Substitutions in a minibinder against a GntR family regulator

The target is a GntR family transcriptional regulator from Proteinivoraceae, possibly one domain of it: MNNVKRDPRPLYLIVKDRLLELIKKGYYTNGSKLPSEFELAKDFGVSRPTLREALRVLEEENILVKKHGVGTFVNSTPTKIKSGIENLLSVTESIEQLNLKAGTKILSVQIVTSDDKDGQKLNLSSPAPLIKLERVRTADGEPVVFCIDKIPQSNLDKNLFENIEGSIFELLESHYNKKITYAVSEIVPVLANFKLADALGISSRTPLLLLEQVHFTNDDQPILYSKNYFRADKFAFHVVRKRV

The starting design is a minibinder of 94 residues: GDGDDEAEAAIEAIAEERLRLFAMEQVRALIRQNDSPDLLAALRQYLGNLEAGGEAARTVPRSDGLSPADRQVMLDLYAKLEEFDERTRAELRQ

A model of the two together, with the target as the first chain:
Amino acid sequence: MNNVKRDPRPLYLIVKDRLLELIKKGYYTNGSKLPSEFELAKDFGVSRPTLREALRVLEEENILVKKHGVGTFVNSTPTKIKSGIENLLSVTESIEQLNLKAGTKILSVQIVTSDDKDGQKLNLSSPAPLIKLERVRTADGEPVVFCIDKIPQSNLDKNLFENIEGSIFELLESHYNKKITYAVSEIVPVLANFKLADALGISSRTPLLLLEQVHFTNDDQPILYSKNYFRADKFAFHVVRKRV
Amino acid sequence: GDGDDEAEAAIEAIAEERLRLFAMEQVRALIRQNDSPDLLAALRQYLGNLEAGGEAARTVPRSDGLSPADRQVMLDLYAKLEEFDERTRAELRQ
Repeated sequence: MNNVKRDPRPLYLIVKDRLLELIKKGYYTNGSKLPSEFELAKDFGVSRPTLREALRVLEEENILVKKHGVGTFVNSTPTKIKSGIENLLSVTESIEQLNLKAGTKILSVQIVTSDDKDGQKLNLSSPAPLIKLERVRTADGEPVVFCIDKIPQSNLDKNLFENIEGSIFELLESHYNKKITYAVSEIVPVLANFKLADALGISSRTPLLLLEQVHFTNDDQPILYSKNYFRADKFAFHVVRKRV
Repeated sequence: GDGDDEAEAAIEAIAEERLRLFAMEQVRALIRQNDSPDLLAALRQYLGNLEAGGEAARTVPRSDGLSPADRQVMLDLYAKLEEFDERTRAELRQ
């Protein structure tokens, strides 16, 4: 076991997630004023710059709002699911972190033969059978993400996916007895085609954000190739970029 | 610049109108060829949107309540529309 398997997240993201958890549990209620940066930094045992960066991310996620000259407040009317793309969350986790109920509409479960792109993404030396899962993910019943997932079939029973209700990460981690530790994502703006418009309940040509990604276990095995089409009016993604 | 934006807007408008007319033809044919009440309701809703034109023509029906066979009819329609739209846009840019 080497050090690269520890949680590599910057400290400010750990603080952000903890503060978000406290808000979800009602320790800080919607519309309430947070303690000052100084007091929060002391409470969390972190530097003020670290806390400030955590607060800034939560402001960008519409969880917090600064009122000039008054303070920082828990937002009483969030409009979008905001997420930092540097943290690998399942679609389920992304929805649930804002205290929304995640749901699933399974559109199709098929066995398909890998094409060349699938082979490159999943490190397959020859055409192989894949489980292809198409789902619409819902937040409080509203369609928000269209997901296409391709998984090497291996010893997986297709029927495990026909009634999947939760995170595909949990199912795959149990099957492989390994954790999904990172993904490589390509982020692409696209326009909704007719199938996506139907599935998501939006007009055709509505902008979507496609996250095309390959998920890896802790021993660098690619086990999941996904195309996740996020409604741009329901999600905003951000990343902290460090100047080096 | 402005000229490139205006040319692209013109291509977009022509392509959307051609797609709308093609879609109406395809939907009318499917209405004649099918007798499933739920599928026909979805097709007639879509035809009404297409006939209204403008922004309404971008509203597709929801197929998530249809049987698998009826939903496949909608998916096959979408594929035909996508192929037509791609061809039209390629031709307009030549």

The site on the target comprises helical residues F194, K195, A197 and D198, loop residues N193, G201, S203 and S204, and strand residues K105, L107, R205 and T206. Here, residues numbered above 100 belong to the target and the rest to the binder, which engages the site through helices 1 and 3 and a loop that includes positions 58 to 64. All structures, and all judgments of whether binding rises, falls or holds, are computed rather than measured.

What does E82K do in helix 3 of the starting design? Computed binding goes down sharply. E82 rests against N193 and F194 and hydrogen bonds to the F194 backbone. Lysine finds no lasting partner, and V60 also loses F194. A positive side chain may be a poor match for this spot.

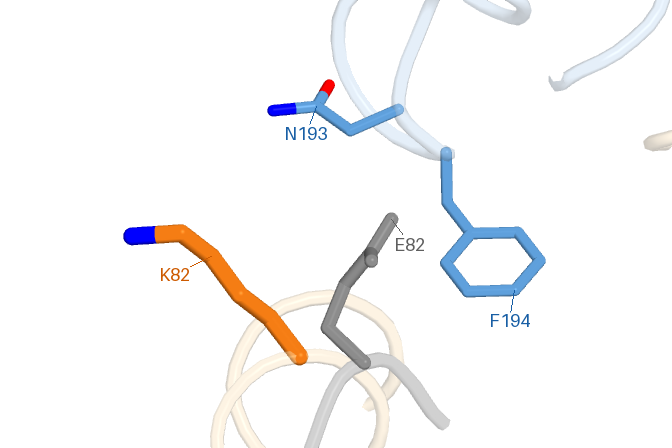
E82K near target N193 and F194, with the old side chain gray, the new one orange and target residues blue. These views use one predicted model apiece and draw its polar contacts as dashes; the discussion ignores those that don't recur across predictions.

How does R62N fare in the loop? Predicted binding holds about level, and the starting design stays. R62 hydrogen bonds to the D198 backbone and touches G201, but lies near the positive K105. Asparagine only grazes D198, so lost contacts and relieved repulsion may cancel.

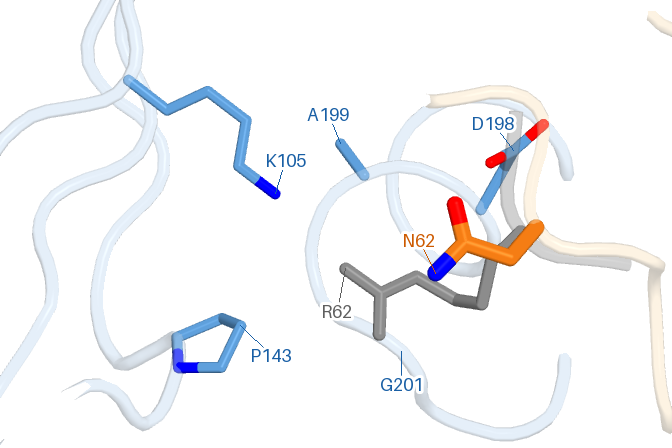
R62N with target K105, D198 and G201.

What happens with R58F, in the same loop? It comes out far behind in the prediction. Phenylalanine keeps the backbone pairing with S204, lies against R205 and removes a positive charge beside it. These contacts do not explain the drop.

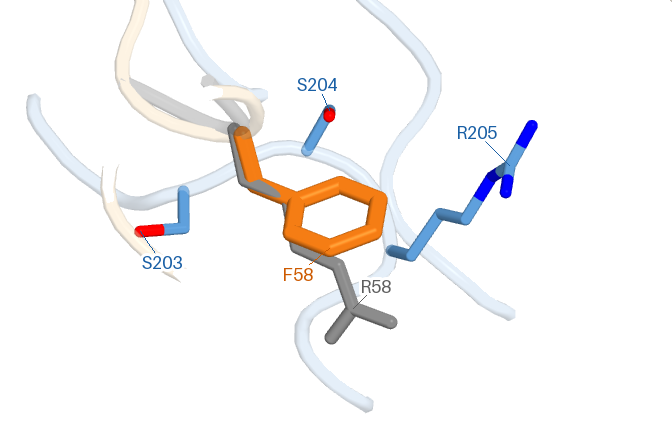
R58F beside target S203, S204 and R205.

What is the effect of Y46F in helix 2? It is predicted to boost binding, and this variant becomes the best design so far. Tyrosine only brushes F194, whereas phenylalanine settles against it, probably because removing the hydroxyl lets the nonpolar rings fit together better. Elsewhere, E16 gains close contact with R205 and E82 lets go of F194.

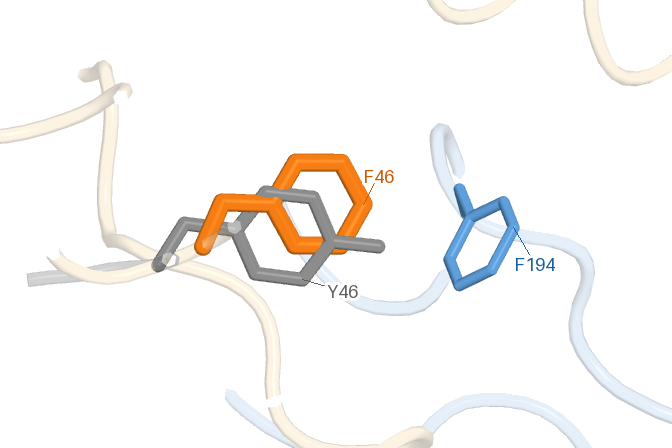
Y46F next to target F194.

With F46 in place, how does E16L/L19K/R62F/Y78F perform? It is far inferior by the score. The binder cannot be placed reliably, so only the old contacts offer clues. The substitutions remove the charge that pairs E16 with R205 and the Y78 hydroxyl that can bond to D198, replace R62, and put a charge where L19 meets F194. No single one can be blamed.

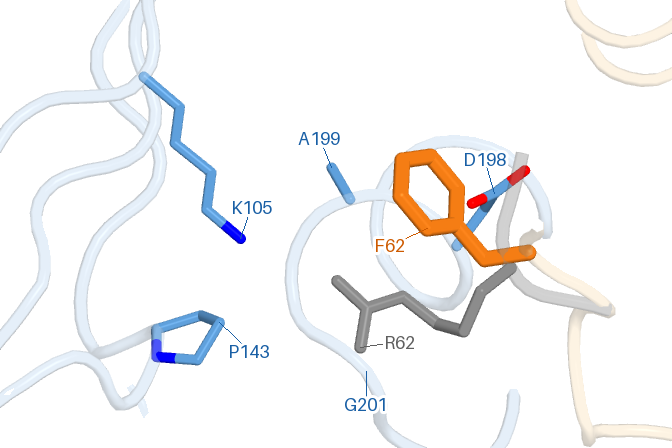
R62F near target K105, D198 and G201, with the variant laid onto the earlier design's pose.

What about E16Q alone, in helix 1? Computed binding is essentially unchanged, and the variant is set aside. Glutamine still lies along R205 but cannot form glutamate's salt bridge, and E12 loses its bridge too. New contacts from R58 to S203 and the S204 backbone may compensate.

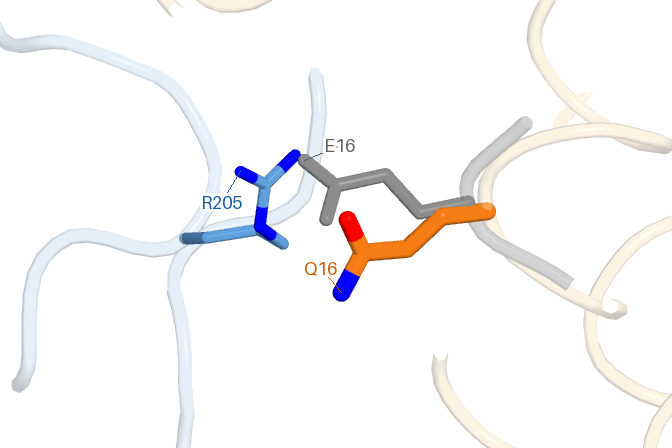
E16Q beside target R205.

How does the Y46F design respond to R58L? Computed binding goes down. Arginine pairs backbone to backbone with S204 and leans on R205, while leucine merely skims F194 and S204. E16 also loses R205 and F46 loses F194, which apparently outweighs new contacts by R62, R71 and E82.

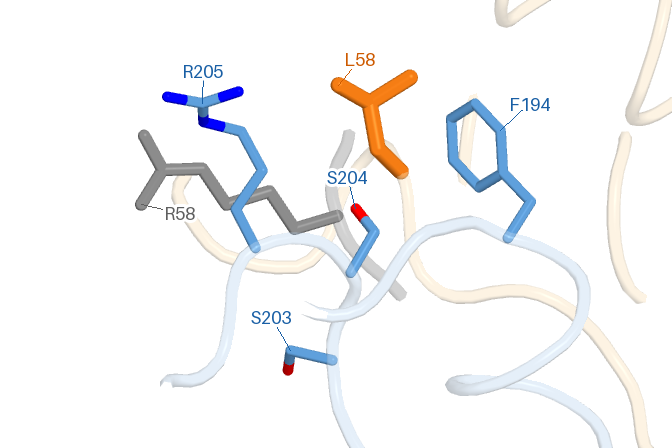
R58L with target F194, S204 and R205.

What does S63E do in the loop? It is predicted to diminish binding. Serine hydrogen bonds to D198 through both backbone and side chain. Glutamate gives up those bonds and sets a negative charge beside the negative D198, a likely source of repulsion. The neighboring V60 and R62 lose contacts too, although R71 gains a salt bridge to D198.

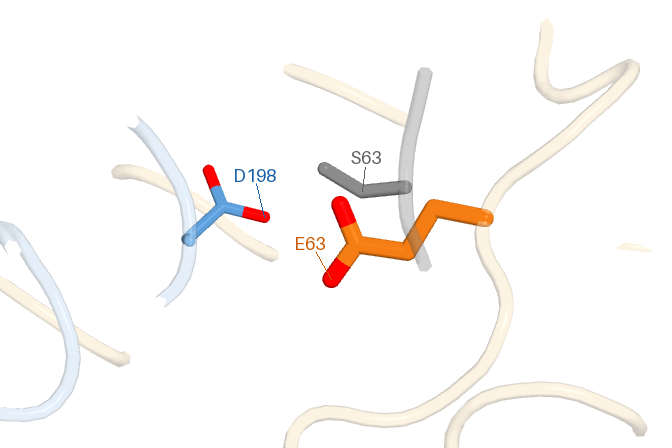
S63E near target D198, with the old binder laid onto the new pose.

Where does E12D/E16Q/A42F/M74V land? It comes out ahead in the prediction and, with F46 retained, becomes the best design so far. The shorter D12 keeps the salt bridge to R205, and Q16 hydrogen bonds to R205 in place of glutamate's bridge. F42 and V74 lightly touch D198 from positions that had no lasting contact. R58 leaves the like-charged R205 and adds contacts to S203 and the S204 backbone. E16Q alone was neutral, so the gain seems to need at least one of the other substitutions, but none is isolated.

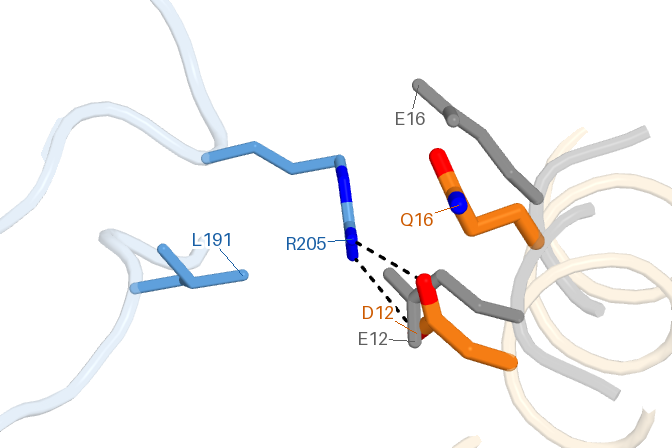
E16Q and E12D with target L191 and R205.

On this new background, what does R62K change? The prediction is about even, so R62 stays. Lysine keeps the positive charge but only grazes D198, giving up the backbone hydrogen bond and the G201 contact along with the closeness to K105. As with asparagine, the result suggests that arginine brings little net benefit here.

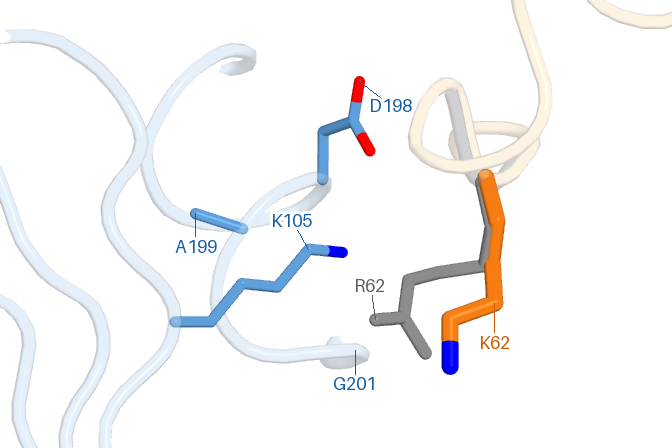
R62K with target K105, D198 and G201.

How does R58L fare now that D12, Q16, F42 and V74 are present? Computed binding goes down steeply. Leucine reaches F194 but abandons S203 and the hydrogen bonds to S204. Q16 loses its bond to R205 and F46 loses F194, while E82 regains F194. Since phenylalanine also did poorly despite keeping the backbone pairing, the arginine side chain itself appears to matter, perhaps by positioning the loop.

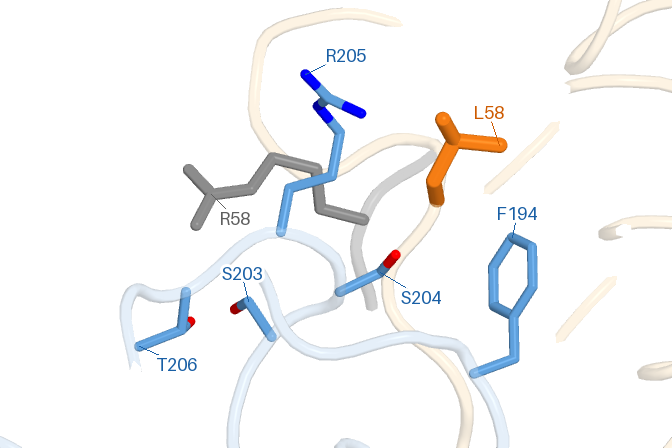
R58L among target F194, S203, S204 and R205.

What comes of L19I/F46W/R71D/Y78M? By the score, it is far inferior to the best design so far. I19, W46 and M78 all still touch F194, and D71 gains a salt bridge to K105. However, methionine lacks the hydrogen bond from Y78 to D198, Q16 loses its bond to R205, and V60 leaves A197. Reshaping several side chains around F194 may spoil the fit, though their separate effects are unknown.

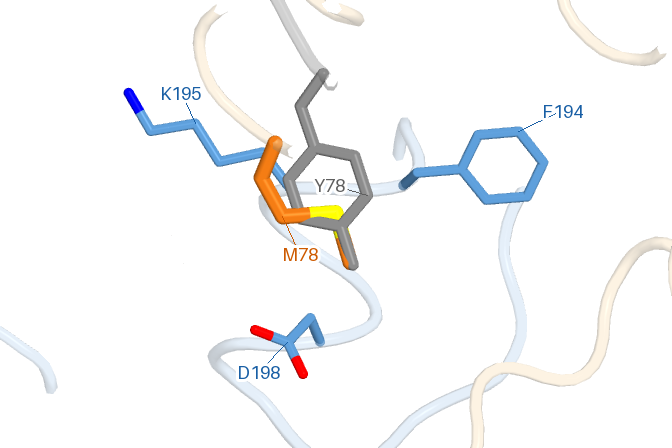
Y78M with target F194, K195 and D198.

What follows from V60R/P61T/R62L/S63N in the loop? The variant comes out behind in the prediction. Valine nestles among F194, A197 and D198, whereas R60 finds no stable contact. T61 brushes D198 as proline did, L62 meets L107 and D198, and N63 trades serine's bonds to D198 for contacts with K105 and the A199 backbone. The binder shifts, and R58 exchanges its backbone pairing with S204 for a salt bridge to D198. The new arrangement apparently fails to make up for the old one.

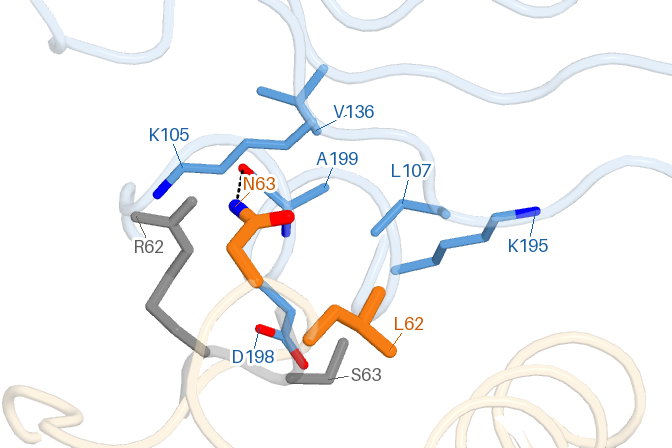
R62L and S63N near target K105, L107, D198 and A199, with the old binder laid onto the new pose.

And V60W by itself? It is predicted to diminish binding greatly. Tryptophan keeps F194 and A197, loses D198 and spreads onto I202, S203 and S204. R58 in turn loses S203 and its backbone pairing with S204, which suggests that the large ring crowds it out.

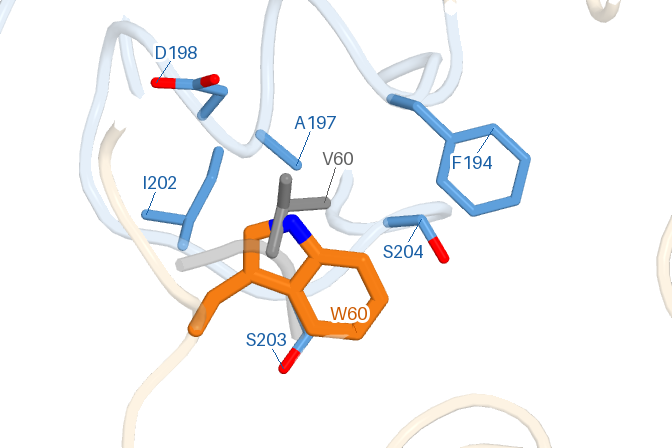
V60W among target F194, A197, S203 and S204, with the old binder laid onto the new pose.

What does Q16E/E25R/A41R/E91R do? Computed binding stays about the same, and the variant is not adopted. E16 restores a salt bridge to R205 in place of the hydrogen bond, and R58 returns to the side of R205. None of the new arginines makes lasting contact with the target.

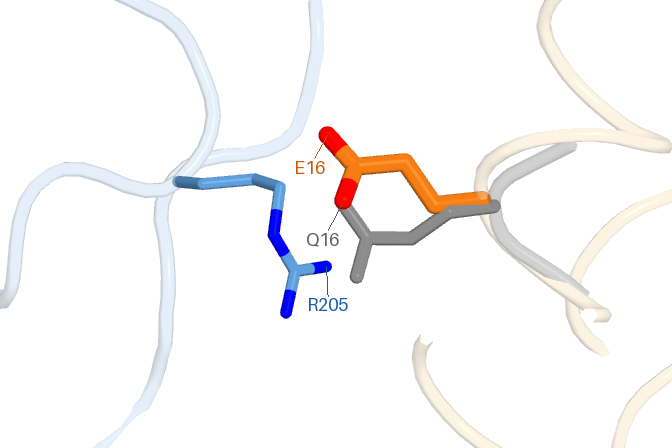
Q16E beside target R205.

The best design overall carries E12D/E16Q/A42F/Y46F/M74V and comes out far ahead of the start in the prediction, with a confidently modelled interface: GDGDDEAEAAIDAIAQERLRLFAMEQVRALIRQNDSPDLLAFLRQFLGNLEAGGEAARTVPRSDGLSPADRQVVLDLYAKLEEFDERTRAELRQ

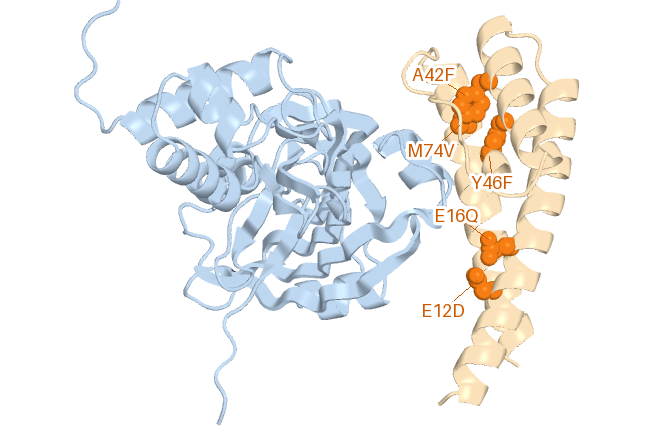
The final complex, with the target pale blue, the binder pale orange and side chains that differ from the start as orange spheres.

What does this target want from a binder? The predictions favor a nonpolar pocket around target F194, formed by binder L19, F46, V60, Y78 and L81, with phenylalanine preferred to tyrosine at 46 and a compact side chain at 60. They favor neutral hydrogen bond donors for target D198, supplied by S63 and Y78, and arginine at 58, with its backbone paired to target S204. Target R205 is met by an acid at 12 and either glutamine or glutamate at 16, and target K105 by D64. Position 62 tolerates asparagine or lysine. The predictions argue against lysine at 82, glutamate at 63, tryptophan at 60 and hydrophobic replacements at 58.